The target is a Sel1 repeat family protein from Panagrolaimus sp. PS1159, possibly a single domain, with the sequence: MGGINEAQHALGLAYEYGIGINKDCQKAAKWYEKAVKKGFIASAYKLGELYSNGLGVEKSDIKAFYHFKFGADEGDTEAMINLANSYIIADGTEKL

The starting design is an 82-residue helical minibinder: SAVERALSVYLFAIRVLIASRRMGSRELAAEIRELSRRIDGLGPPPDEPENREIFLELAAASRGLRAFLRARLRAVERREAQ

Predicted structure:
């Protein structure tokens, strides 16, 4: 098993930032999804960011929240921080 | 495995890219030669379709970084000649 999900995550990063290949956030999201399905939880944080900003995917705060929560439930610190920020933003939006 | 070797080569290329900001032309040229050696040493793509796709994409990304690093080497060489 070793390395497949990490390699998929690396391709996600490569496409997101155009590192050695042309930037393509749609492909980045697809590679991150494959990595998450293979158990690479750090990709959930990245995928949440893509949905939150509509990069390569249709912007969706609901899907971003889902992916951040999935990463947080698996113990990813960055996902936990972003999940908390999503709650703060939603609460602030409701008051405004 | 072939995917792990391709990932290792790509991660090496990334490390060279990051470190290249502090390299002179001689050091950078040596790192590009080492990157080329590692790319050449990858061997054939695996037969399994999913692994084959990952391998080919990482190899292509590694070659893309090498091309970028070669262009940076040219710029460093020009600066040193001034």

The site comprises a helical stretch of the target from Gly3 to Tyr15, the loop from Ile19 to Ile21, and helical Trp31, Lys34 and Lys38. The binder meets it with its first and third helices. All structures and outcomes here are computational: prediction, not an assay, decides how each design fares. The parent is always the best design so far.

The first design has serine in place of Glu50, a third-helix residue that hydrogen-bonds to target Gln8 and forms a salt bridge with target Lys38. In the model, this renders the binder less sticky toward the target. Serine holds no steady contact, probably being too short, and lacks the charge to pair with lysine.

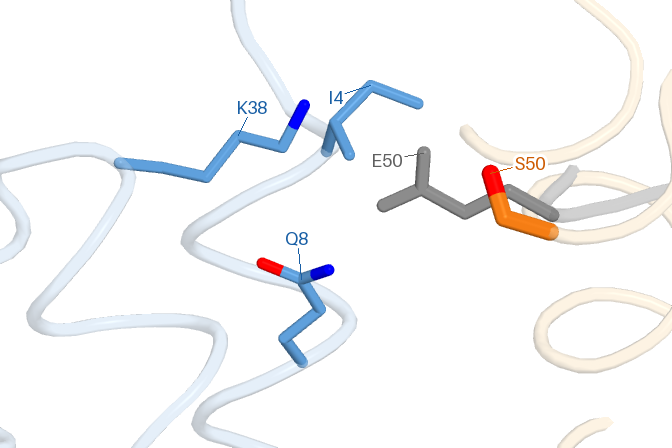
Serine in place of Glu50 near target Gln8 and Lys38, with the old side chain gray, the new orange and target residues blue. The close-ups each come from a single predicted structure, whose polar contacts are dashed; the text goes by what most predictions agree on, which may be fewer bonds.

Next comes tryptophan in place of both Val3 (first helix), which packs against target Ile4, and Asn51 (third helix), which grazes it. The pair appears to compromise predicted binding. Trp3 reaches target Gly3, Ile4 and Ala7, while Trp51 stays marginal. Binder Glu50 and Ile54 gain contact with Ile4, but Ile54 loses target Gln8, so the bulk may disturb the fit.

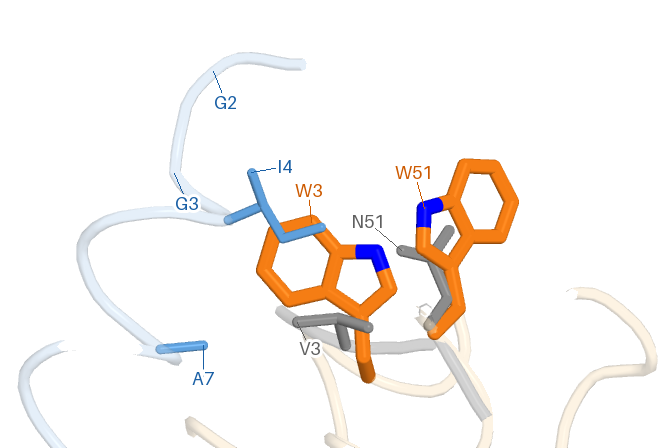
Tryptophan in place of Val3 and Asn51, near target Gly3, Ile4 and Ala7.

Another design has tryptophan in place of Tyr10, a first-helix residue hydrogen-bonded to the backbone of target Ile19, and valine in place of Glu50, the partner of target Gln8 and Lys38. The binder is expected to bind far less tightly. No reliable pose emerges; losing polar anchors at both ends of the site may be responsible.

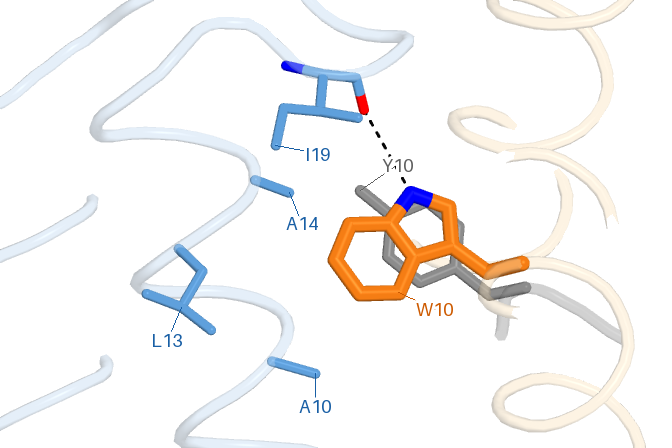
Tryptophan in place of Tyr10, near target Ala10, Ala14 and Ile19.

Lysine in place of Leu7 alters a first-helix residue lying against target Glu6 and Ala7. The variant shows poorer predicted binding. Lysine keeps those contacts and adds a salt bridge to Glu6, which may not repay the cost of partly burying a charge.

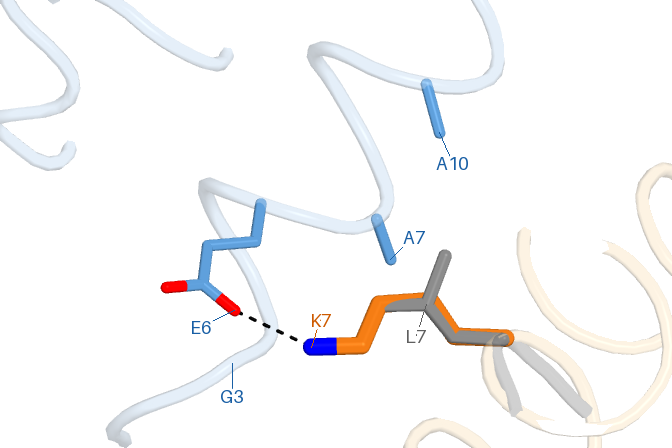
Lysine in place of Leu7, near target Glu6 and Ala7.

Glutamate in place of Asn51 changes a residue that only brushes target Ile4. This design is predicted to be a stronger binder and becomes the parent. Glu51 packs against Ile4, perhaps through its longer carbon chain, while binder Val3 loses that contact.

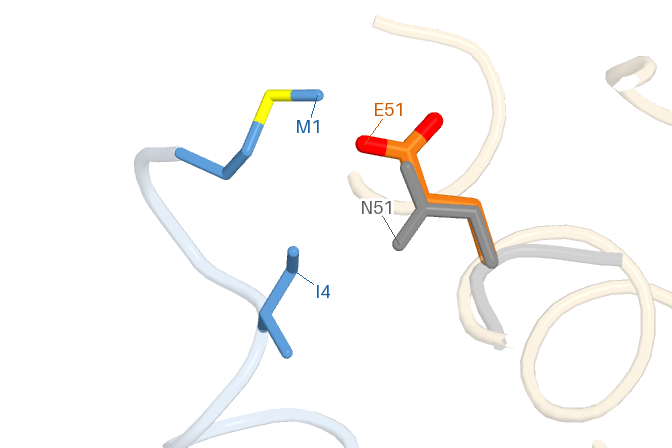
Glutamate in place of Asn51, near target Met1 and Ile4.

The next design has tryptophan in place of Glu4 (first helix), which touches target Gly2, and tyrosine in place of Ile54 (third helix), which nestles among target Gln8, Leu11 and Trp31. These render the modelled binder far less sticky. Its placement is uncertain; tyrosine may overfill the space, though tryptophan could also contribute.

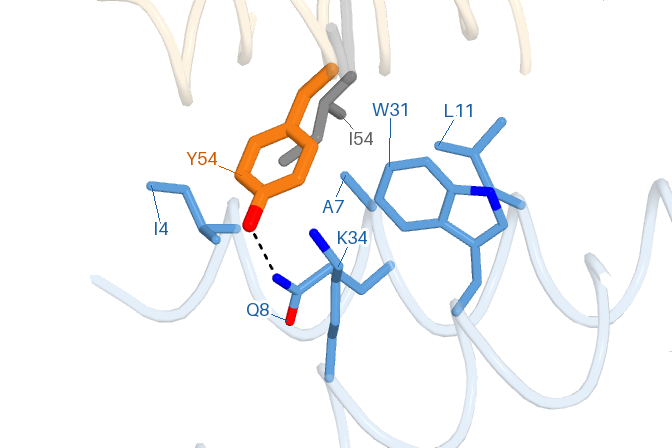
Tyrosine in place of Ile54, near target Gln8, Leu11 and Trp31.

Phenylalanine in place of Ile54, in that same space, accompanies methionine in place of Leu58, which rests on target Leu11. Together they appear to compromise predicted binding severely. No dependable pose results, again consistent with too little room for a ring at position 54, although methionine's part is unresolved.

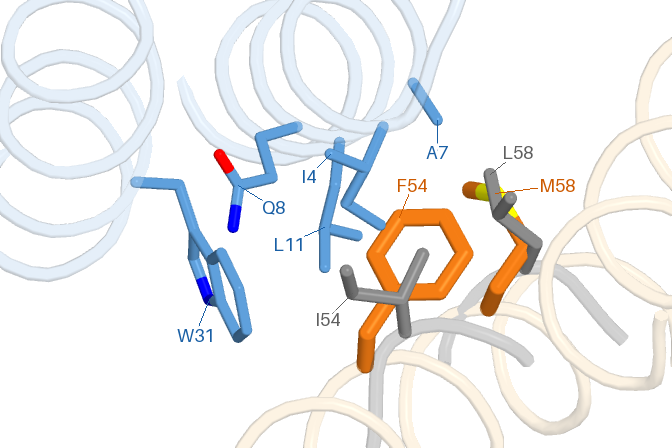
Phenylalanine in place of Ile54 and methionine in place of Leu58, near target Gln8, Leu11 and Trp31.

Phenylalanine in place of Glu57 alters a third-helix residue that lies against target Leu11 and Tyr15 and hydrogen-bonds to the latter. The binder is expected to bind much less tightly. The model cannot place it reliably, plausibly because the rigid ring adds bulk and cannot make that hydrogen bond.

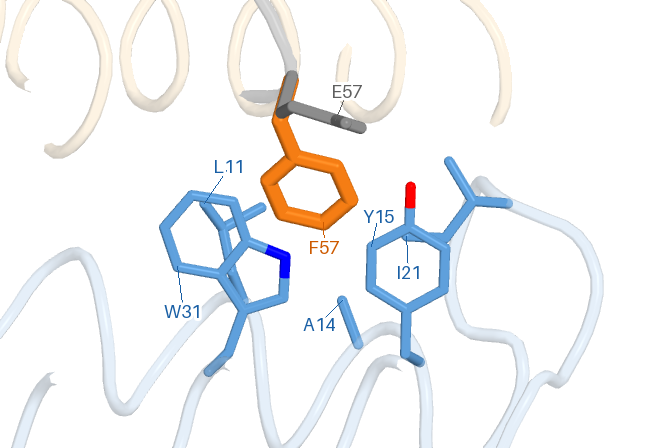
Phenylalanine in place of Glu57, laid onto the parent's pose near target Leu11 and Tyr15.

Valine in place of Ile14, a first-helix residue touching target Ile19, is paired with asparagine in place of Glu51, which contacts target Ile4. The variant shows essentially unchanged predicted binding, and the parent stays. Both contacts fade, while binder Val3 regains Ile4. Either the changes offset each other or Glu51's advantage is not robust.

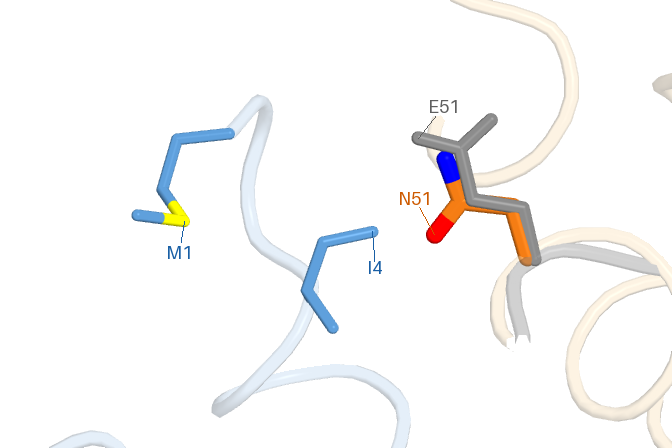
Asparagine in place of Glu51, near target Met1 and Ile4.

Arginine is then introduced in place of both Leu11 (first helix) and Asp40 (second helix), binder residues without steady target contact. The result is predicted to be a stronger binder and becomes the parent. Arg11 packs against target Glu6 and forms a salt bridge with it, while Arg40 has no steady partner. The bridge may help, but its effect is not isolated.

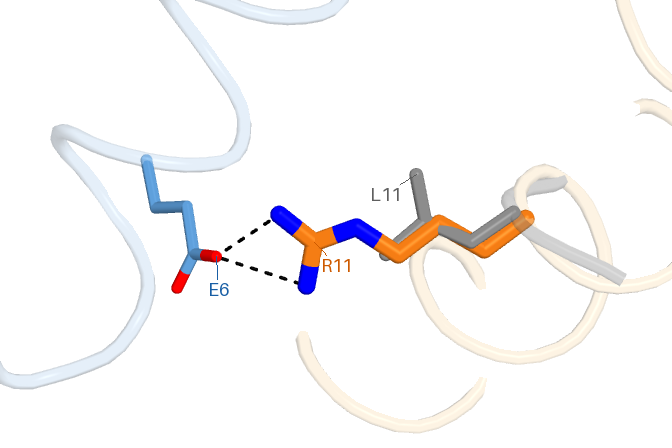
Arginine in place of the binder's Leu11, near target Glu6.

Valine in place of Ile14, which now only skims target Ile19, is combined with arginine in place of Ile18, a first-helix residue without steady contact. They render the modelled binder stickier, and both are carried forward. Val14 remains marginal and Arg18 finds no partner, so contacts do not explain the gain.

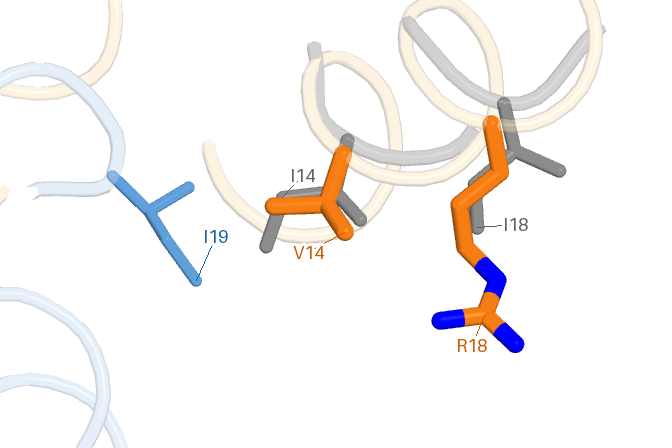
Valine in place of Ile14 and arginine in place of Ile18, near target Ile19.

Methionine in place of Leu7, beside target Glu6 and Ala7, comes with valine in place of Ile54, among target Gln8, Leu11 and Trp31. The pair appears neutral for predicted binding and is not kept. Met7 additionally reaches target Ala10, and Val54 trades Gln8 for Ile4. Binder Glu50 takes over from Glu51 against Ile4, and Tyr10 loses its hydrogen bond. Both positions seem to tolerate modest nonpolar alternatives, at least together.

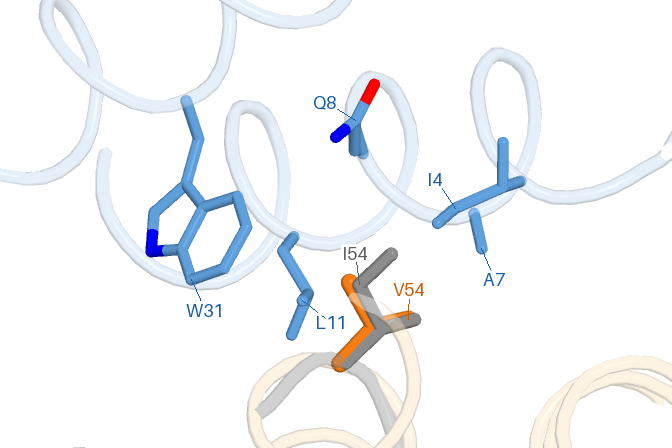
Valine in place of Ile54, with the parent laid onto the new pose, near target Ile4, Leu11 and Trp31.

Phenylalanine in place of Leu17 (first helix) and leucine in place of Ala61 (third helix) enlarge residues that lightly touch the target loop, Leu17 at Ile19 and Ala61 from Ile19 to Ile21. The binder is expected to bind less tightly. Phe17 has no steady contact; Leu61 presses on target Gly20 and Ile21, while binder Glu57 stops packing against target Tyr15. Leucine may wedge the surfaces apart.

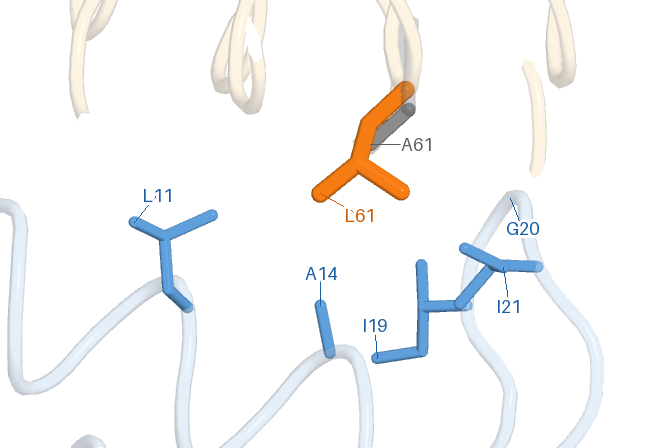
Leucine in place of Ala61, near target Ile19, Gly20 and Ile21.

Arginine in place of Leu58, which rests on target Leu11, joins proline in place of Ala60, which grazes target Gly20. The variant shows far poorer predicted binding. No trustworthy pose is found, and either replacement could be responsible: arginine brings charge to a nonpolar patch, and proline tends to break helices.

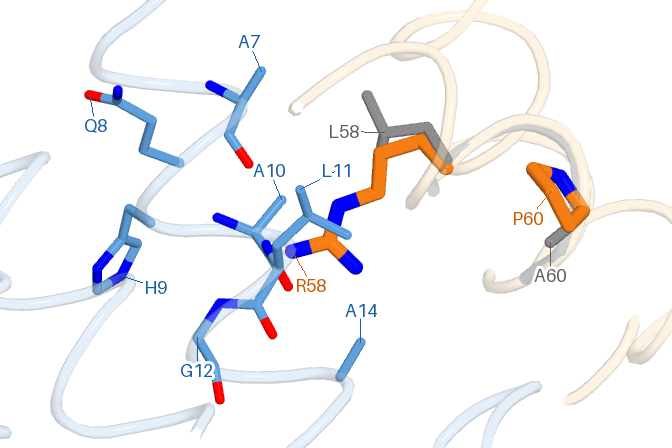
Arginine in place of Leu58 and proline in place of Ala60, laid onto the parent's pose near target Ala7, Leu11 and Ala14.

Aspartate in place of Ala61, at the target loop, is paired with glutamine in place of Leu65, a third-helix residue covering target Ile19 and Gly20. This design is predicted to be a much weaker binder. Its pose is undetermined; polar groups probably suit this largely nonpolar loop poorly.

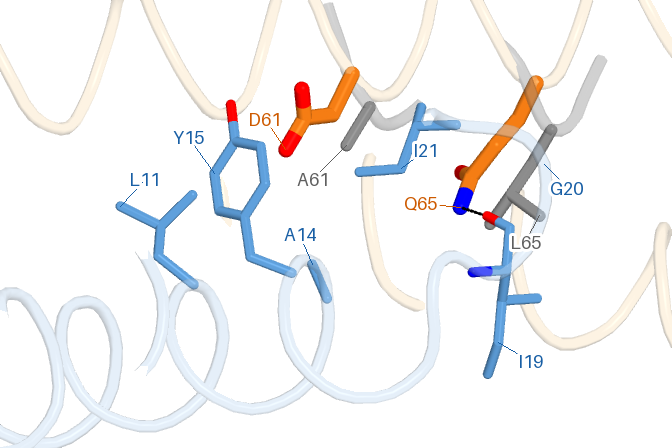
Aspartate in place of Ala61 and glutamine in place of Leu65, near target Ile19, Gly20 and Ile21.

Leucine in place of Arg11 restores the starting residue where arginine now only brushes target Glu6. This renders the modelled binder no more or less sticky, and the parent stays. Leucine makes no steady contact, so Arg11 seems dispensable here, casting doubt on its salt bridge as the source of the earlier gain.

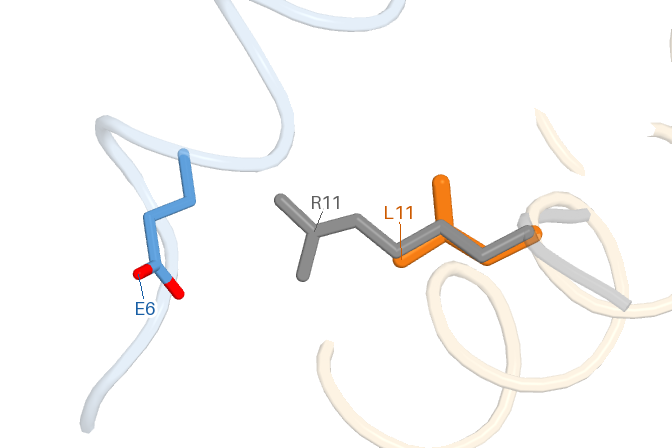
Leucine in place of Arg11, near target Glu6.

Glutamate in place of Arg66 reverses a third-helix charge that has no steady target contact. It appears neutral for predicted binding and is not kept. Glutamate also finds no partner, suggesting that this position lies outside the interface.

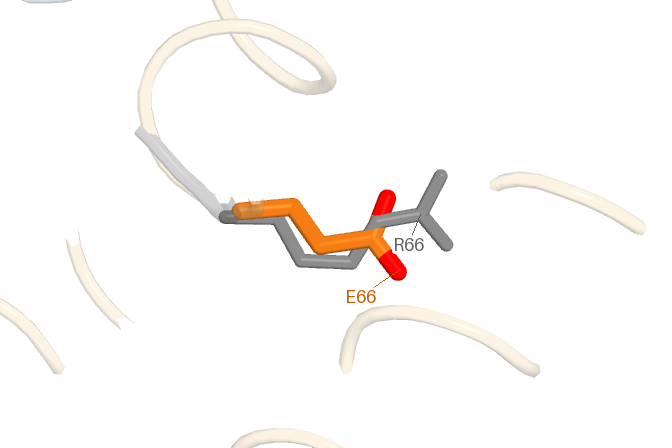
Glutamate in place of Arg66, with no target residue close enough to draw.

The best design overall carries Arg11, Val14, Arg18, Arg40 and Glu51, and is predicted to bind far better than the starting design, with a confidently modelled interface: SAVERALSVYRFAVRVLRASRRMGSRELAAEIRELSRRIRGLGPPPDEPEEREIFLELAAASRGLRAFLRARLRAVERREAQ

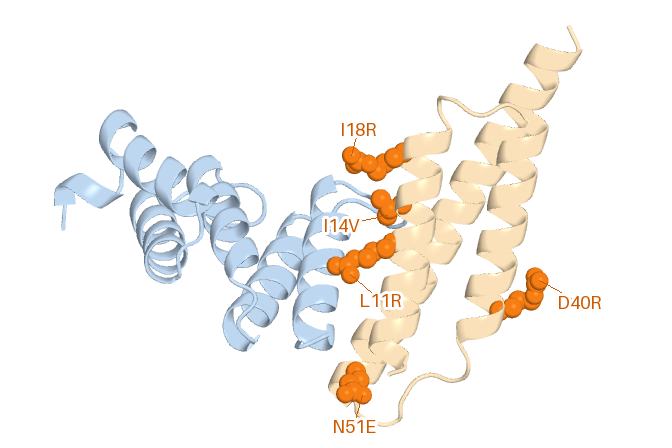
The final complex, with the target pale blue, the binder pale orange and side chains differing from the start as orange spheres.

Against this target, the predictions favor a compact nonpolar core: leucine at binder position 7 against target Glu6 and Ala7, isoleucine at 54 and leucine at 58 around target Leu11, and alanine at 61 and leucine at 65 by the loop. Met7 with Val54 is tolerated. Around the core, they favor Glu50 paired with target Lys38 and Glu57 hydrogen-bonded to target Tyr15, with Glu51 against target Ile4 a less certain benefit. Binder Tyr10, bonded to the backbone of target Ile19, and Glu53, which meets target Trp31 and Lys34, also persist, though neither is tested alone.

The predictions disfavor lysine at 7, serine at 50 and phenylalanine at 57. Paired replacements also caution against rings at 54, bulk at 3, 51 or 61, charged or polar groups at 58, 61 or 65, and proline within the third helix. Added contacts alone do not ensure better predicted binding, and some gains arise at the margins without any contact to explain them.